# Designing a minibinder for a Trebouxiophyceae transcriptional regulator

The target is a transcriptional regulatory protein from Trebouxiophyceae, possibly a single domain of it.

Target sequence: MLRTTIHNSRQILRGSPIVMVQAPMRQVRQFRMTETIQMGRRSAKIAGRKGKADAQKAKLYGKIGKLIAQAVRAGGADPIANSRLRDVLQQATVAQLPKDIIDRNMKKADDKNSADFSEMVYEAYGPGGTGFIIEALTDNVNRTAAEVRSAVTKGGGKMADAGSVLFNFTRTGLVMVDPEADEDAALEAALEAALDAGASDMVPAKDDEGVLEGYKVLTSLEEFAAVSTNLAEQKLKLNMEASGLVYMPLADVQVSDDDFAANEGMLERLLAVDDVDAVYTNFQ

The binder is a 64-residue minibinder with two helices.

Starting sequence: MMTFEEVLDEYRRTVRRIRRMKRVIKRIKKRGGYNNLAFYAKQELRDLQRKREELEIMLERLAA

Computed backbone of the complex, before any changes:
């Protein structure tokens, strides 16, 4: 017998023995057991602050601009002939990058004075045994490494060996979809859009108080730009400041309130480094 | 208090949403690998089926 017996033993609903009492108007009672993949509440809180949201938008624009220039240098300015450029321009369109920024970065790649950028990933531990993944796009690897190390050390952390933190994270495309006012229609639209676009999965995102903030549409790295474009074409509202190619933690690390504040400080120091485009962490 | 026509309109909408969700669940099952999406789709289908049953009861009462 080669086929394993299929067991639906992973029913996670704790069945309430809600015996329906015979009454003229029975109230339908739902039990909901939610297994959601959520970004850490504290990490989302930092990203959601007004000043930090503006800084994240500037980081996103800077990152995409650098990628445009890099793609043009590598394969030329014709998106028909240069698939790397085509993919980055699609990301720029979804992020609503202003055309003048796109044009400046394409022109910058033709400038003999333009610098070559290297993509770097650094790993660090934070206070309380937390993990940090730091993405940088730099024209001077030695300078950036020194600046990242300084930010980590001043933040109370320690640089990690390559691969030691990365195994606790998964590289994923994340599209954040804002909810519609009519929650029922928004869920069905998001479910179908995720399927149509070829997303890997989708989960609701809720704040600390359980209020729906939107939907996390998960994608492969290759399909992120296409899924983002599909969702935008369906007139779903996207939060591109919270979207991108991310490292999602496999599990969060719980820390004391003092260590939480220390990890927030380390995160802020790392994001202040000019060449650092993104920081991912599992502290909670 | 809803009128018969308002309940009937909501009933018809609910039946259409049930059909849509059944198609969504079939597509998820064919592709596989959508664990969270499948969970939420099935939960929504159960909620819609309950709503349909409630609306059927209301229609019977308003028709009497």
């Amino acid at each position: 017998m080669l086929r394993t017996t299929i067991h639906n033993s992973r029913q996670i609903l704790r069945g309430s023995p809600i015996v329906m009492v015979q009454a003229p108007m029975r109230q339908v009672r739902q039990f909901r057991m939610t297994e959601t993949i959520q970004m850490g509440r504290r990490s989302a809180k930092i990203a959601g602050r007004k000043g930090k949201a503006d800084a994240q938008k500037a980081k996103l624009y800077g990152k995409i601009g650098k990628l445009i220039a890099q793609a043009v240098r590598a394969g030329g300015a014709d998106p028909i002939a240069n698939s790397r450029l085509r993919d980055v321009l699609q990301q720029a369109t979804v992020a609503q990058l202003p055309k003048d920024i796109i044009d400046r970065n394409m022109k910058k790649a033709d400038d003999k004075n333009s610098a070559d950028f290297s993509e770097m990933v650094y790993e660090a531990y934070g206070p309380g045994g937390t993990g940090f993944i730091i993405e940088a796009l730099t024209d001077n690897v030695n300078r950036t490494a020194a600046e990242v190390r300084s930010a980590v050390t001043k933040g109370g952390g320690k640089m990690a060996d390559a691969g030691s933190v990365l195994f606790n994270f998964t590289r994923t495309g994340l599209v954040m979809v804002d909810p519609e006012a009519d929650e029922d229609a928004a869920l069905e639209a998001a479910l179908e859009a995720a399927l149509d676009a070829g997303a890997s999965d989708m989960v609701p995102a809720k704040d600390d108080e359980g209020v729906l903030e939107g939907y996390k549409v998960l994608t492969s790295l290759e399909e992120f730009a296409a899924v983002s474009t599909n969702l935008a074409e369906q007139k779903l509202k996207l939060n591109m400041e919270a979207s991108g190619l991310v490292y999602m933690p496999l599990a969060d690390v719980q820390v004391s309130d003092d260590d939480f504040a220390a990890n927030e400080g380390m995160l802020e120091r790392l994001l202040a480094v000019d060449d650092v485009d993104a920081v991912y962490t599992n502290f909670q | 208090m809803m009128t018969f026509e308002e309940v009937l309109d909501e009933y018809r909408r609910t039946v259409r949403r049930i059909r849509r969700m059944k198609r969504v669940i079939k597509r998820i099952k064919k592709r596989g690998g959508y664990n969270n999406l499948a969970f939420y789709a099935k939960q929504e289908l159960r909620d819609l089926q309950r709503k349909r049953e409630e609306l059927e009861i209301m229609l019977e009462r308003l028709a009497a």

The site spans a target helix, Asp184 to Asp196, and the neighbouring strand, Ser200 to Pro204. The helix mixes acidic side chains with the hydrophobic Leu187, Leu191 and Leu195.

Nothing here was measured: all structures and outcomes are computed predictions. Each mutant is made from the running best, initially the starting design, and compared with it. All mutations are in the binder.

## 1. Arg17Tyr, Leu37Tyr, Ala41Gln, Glu54Met

Is this mutant affinity-enhancing, affinity-reducing or neutral?

Prediction: Strongly affinity-reducing, with no reliable pose. Arg17 in the first helix had formed salt bridges with target Asp184 and Glu188, while Leu37 in the second lay against target Leu191 and Asp201. Lost charge pairing or added bulk could be responsible, but no single mutation can be blamed.

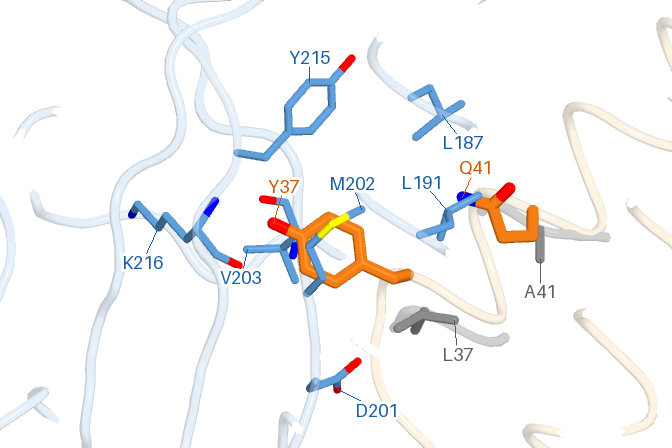
Leu37Tyr and Ala41Gln near target Leu187, Leu191 and Asp201, with old side chains gray, new ones orange and target residues blue. Each close-up shows one of several predicted models, with close polar atoms joined by dashes; the text counts only contacts that most of the models share.

## 2. Arg50Leu

Which binds more strongly, this mutant or the running best?

Prediction: Neither; they look equivalent. Arg50, in the second helix, has no stable target contact, and leucine only grazes target Gln11 as the pose shifts.

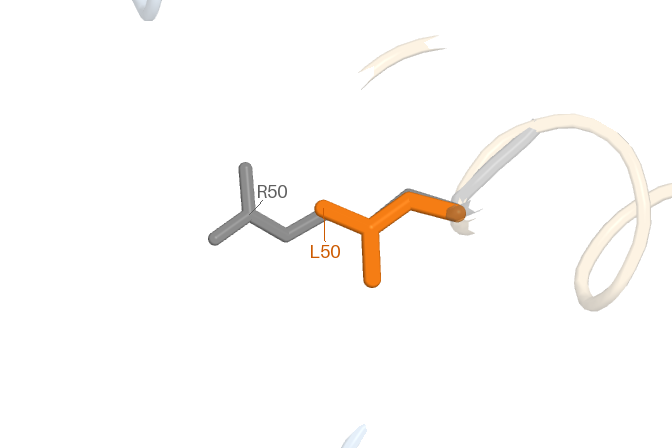
Arg50Leu, with no target residue near enough to draw.

## 3. Phe39Leu

How would you describe this mutation's impact on binding?

Prediction: Negative, most likely. Phe39, in the second helix, makes no lasting contact with the target, yet the mutant cannot be placed confidently. The contacts do not explain why.

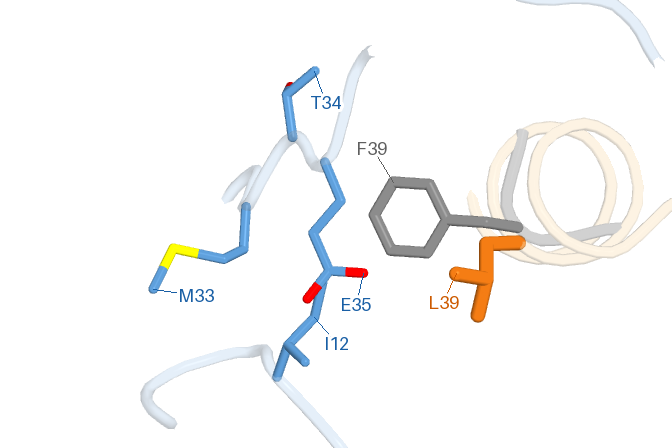
Phe39Leu near target Ile12, Met33, Thr34 and Glu35.

## 4. Glu44His

Does this mutation hurt or help binding?

Prediction: It helps. Glu44, in the second helix, touched target Leu187 but held a negative charge near Asp184 and Glu188. In a shifted pose, histidine rests against all three and hydrogen-bonds to Glu188. Trading repulsion for a hydrogen bond probably explains the gain. This mutant becomes the running best.

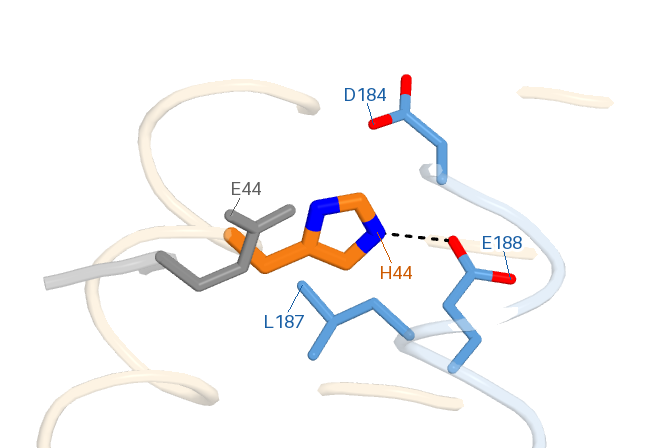
Glu44His beside target Asp184, Leu187 and Glu188.

## 5. Asn36Arg

Is there any binding benefit from this mutation?

Prediction: None. It is a major liability and leaves the pose uncertain. Asn36, near the start of the second helix, hydrogen-bonds to target Asp201 through both backbone and side chain, and touches Val203. Arginine offers a complementary charge but is probably too long to keep that geometry.

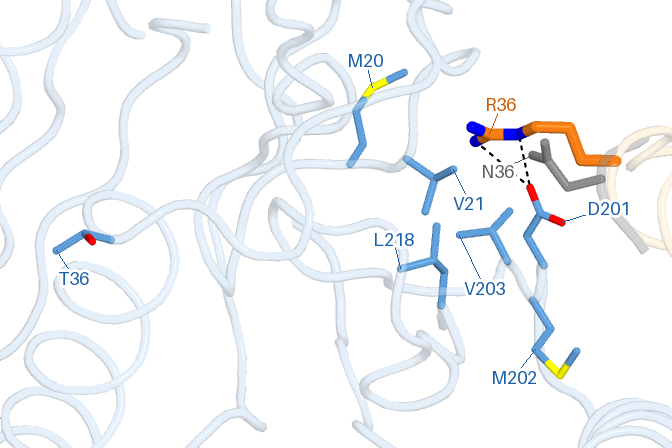
Asn36Arg near target Asp201, Met202 and Val203.

## 6. Tyr34Asn

How does this mutation rate for binding?

Prediction: Neutral, most likely. Tyr34, in the connecting loop, lies against target Leu195, Ala199, Ser200 and Asp201 and hydrogen-bonds to the Ala199 backbone. Asparagine keeps none of these contacts and the binder sits differently, suggesting the ring is dispensable.

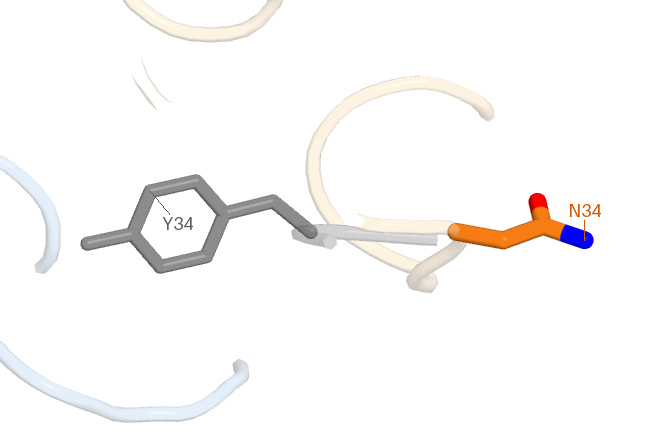
Tyr34Asn, with no target residue within drawing range.

## 7. Tyr34Phe, Tyr40Ile, Ala41Phe, Ile57Tyr

Would you class this mutant as affinity-enhancing, affinity-reducing or neutral?

Prediction: Strongly affinity-reducing, and no dependable pose emerges. Tyr40 had covered target Val203 and Pro204, Ala41 had brushed Leu191, and Ile57 had no regular contact. Phenylalanine at 41 may crowd the interface, but the four effects cannot be separated.

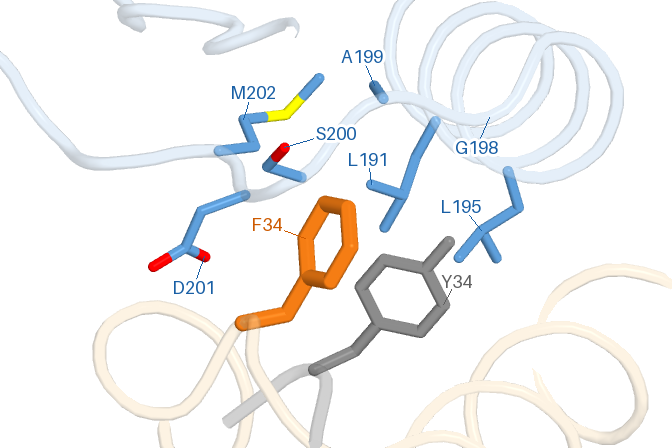
Tyr34Phe near target Leu195, Ala199, Ser200 and Asp201.

## 8. Arg17Gln, Arg20Ala, Arg27Lys, Glu60Asp

How does this mutant rank against the running best?

Prediction: They bind about equally, in different poses. The first helix loses the salt bridges from Arg17 to target Glu188 and from Arg20 to Glu188 and Glu192. Lys27 still touches target Leu195 but pairs with Glu192 instead of Asp196. Position 60 stays out of contact. The original salt bridges therefore seem replaceable.

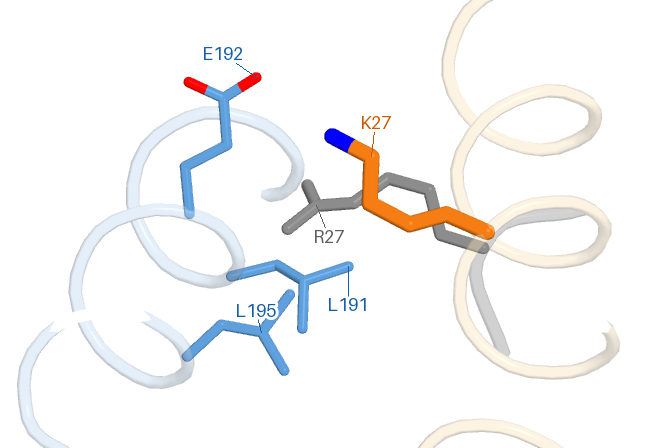
Arg27Lys beside target Leu191, Glu192 and Leu195.

## 9. Leu37Lys

What impact does this mutation have on binding?

Prediction: Very negative, most likely, with no trustworthy pose. Leu37 packs against target Leu191 while its backbone hydrogen-bonds to Asp201. Lysine would probably bury a charge against a hydrophobic surface, a cost the nearby aspartate apparently cannot offset.

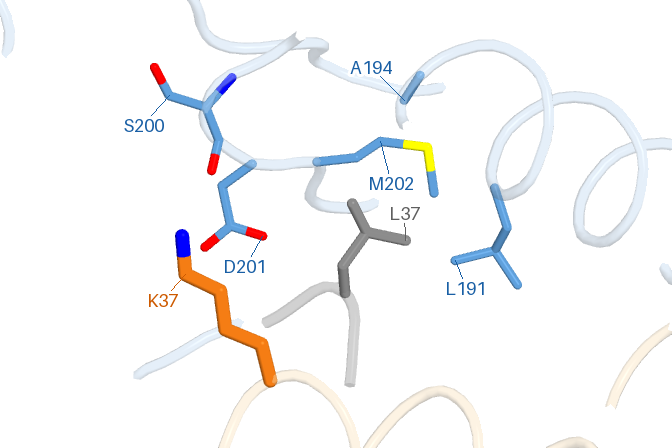
Leu37Lys near target Leu191, Ala194, Asp201 and Met202.

## 10. Arg27Asn, Tyr34Phe, Leu48Phe, Glu60Thr

Do these mutations hurt or help binding?

Prediction: They hurt. In a different pose, Phe34 reaches more of the target, including Leu191, Ala194 and Met202. However, Asn27 loses the salt bridge to target Asp196, Phe48 loses a faint touch on Glu188, and position 60 still makes no contact. The missing salt bridge may contribute, though it is not tested alone.

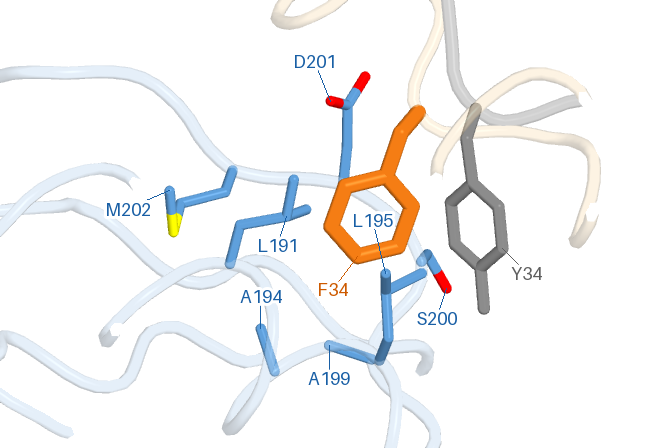
Tyr34Phe among target Leu191, Ala194, Leu195 and Met202.

## 11. Tyr40Met

Does this mutation bring any binding benefit?

Prediction: Yes, a benefit is expected. Met40, in the second helix, keeps tyrosine's contacts with target Val203 and Pro204 and adds Met202 and Tyr215. A flexible, nonpolar chain probably fits this surface better than a rigid ring. As the pose shifts, binder Arg20 gains packing against target Glu192 and binder Tyr34 leaves target Ala199. This mutant becomes the running best.

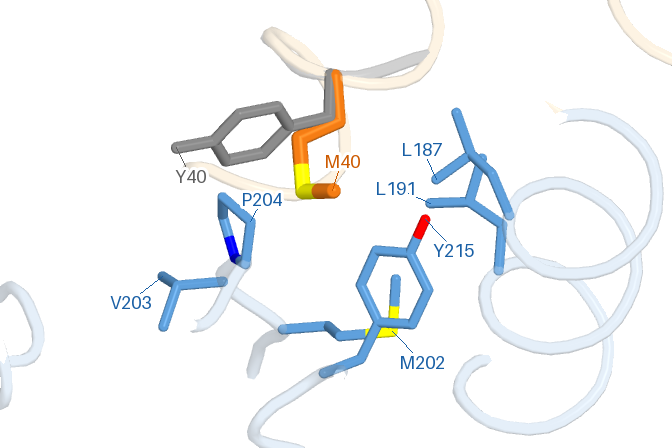
Tyr40Met beside target Met202, Val203, Pro204 and Tyr215.

## 12. Glu54Ala

How would you rate this mutation for binding?

Prediction: Probably neutral. Neither side chain at this second-helix position contacts the target consistently. A shift returns binder Tyr34 to target Ala199 without evident benefit.

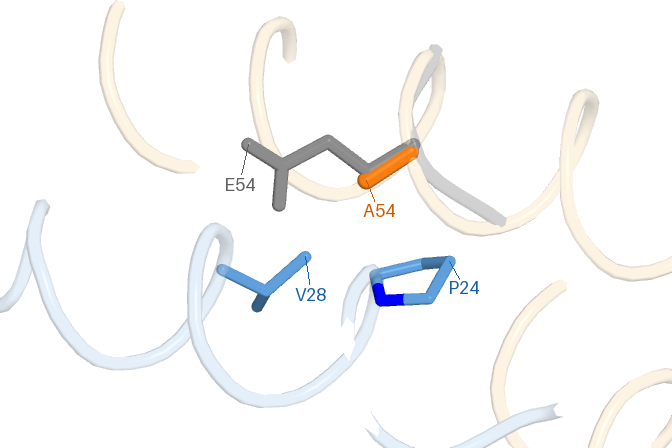
Glu54Ala near target Pro24 and Val28.

## 13. Tyr11Phe

Does this mutation enhance affinity, reduce it or leave it unchanged?

Prediction: Essentially unchanged. The pose shifts, but neither ring at this first-helix position engages the target, so the hydroxyl seems to matter little.

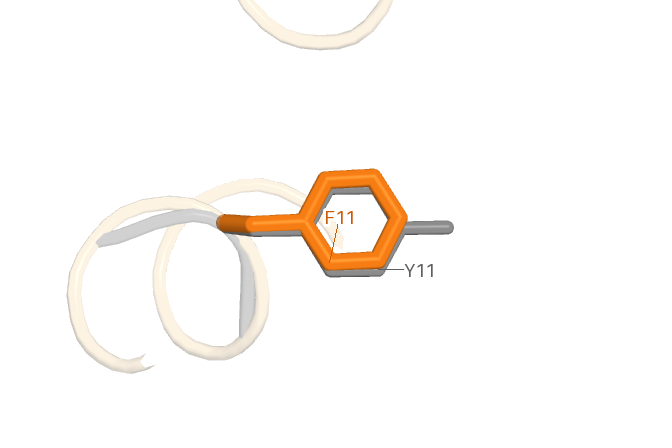
Tyr11Phe, with no target residue close enough to show.

## 14. Tyr34Leu, Leu37Met, Asp47Glu, Glu54Asp

Is this mutant or the running best the stronger binder?

Prediction: The mutant appears stronger. Met37 keeps leucine's contacts with target Leu191, Asp201 and Met202 and adds Ala194 and Leu195. Leu34 touches target Ser200, where Tyr34 no longer had a stable contact. Glu47 brings a like charge near target Asp184, and position 54 remains uninvolved.

The pose shifts, adding a backbone hydrogen bond from binder Asn35 to target Asp201. Binder Met40 loses target Val203 and Tyr215, and binder Arg20 loses its packing against Glu192. Broader hydrophobic contact at 37 is a plausible cause, but credit belongs to the set, which is carried forward.

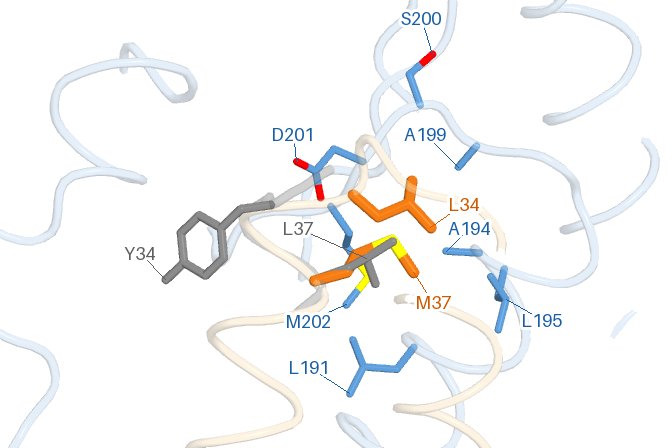
Leu37Met and Tyr34Leu near target Leu191, Ala194, Leu195 and Ser200.

## What does this target want from a binder?

The best design combines Tyr34Leu, Leu37Met, Tyr40Met, Glu44His, Asp47Glu and Glu54Asp. Its interface is confidently modelled, and it is predicted to bind far better than the start.

Final sequence: MMTFEEVLDEYRRTVRRIRRMKRVIKRIKKRGGLNNMAFMAKQHLRELQRKREDLEIMLERLAA

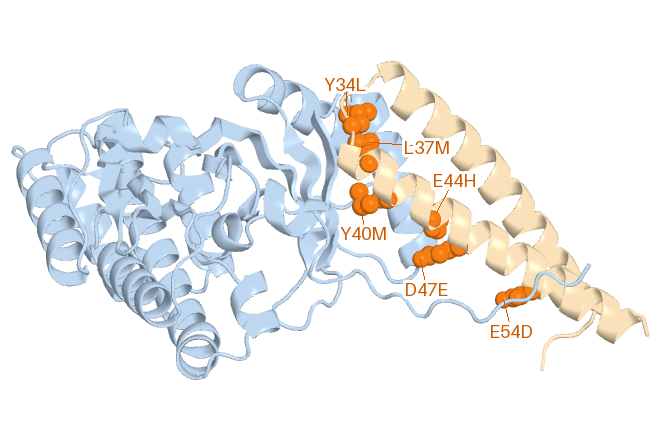
The final complex, with the target pale blue, the binder pale orange and mutated side chains as orange spheres.

The predictions favor a binder anchored to target Asp201 by backbone hydrogen bonds from positions 35 to 37 and by the Asn36 side chain. They favor flexible, nonpolar side chains at 37 and 40, covering target Leu191, Leu195, Met202 and Pro204. Position 44, facing target Asp184 and Glu188, does better with histidine, a hydrogen-bond donor, than with glutamate.

On the first helix, Met21 and Ile28 meet target Leu191 and Leu195, while arginines at 17, 20 and 27 pair with the target's acidic side chains, though not all seem essential. Positions 11, 34, 50 and 54 tolerate the single mutations tried.

The predictions argue against arginine at 36, lysine at 37 and leucine at 39. Larger side chains at 41 also warrant caution, although they were tried only alongside other mutations.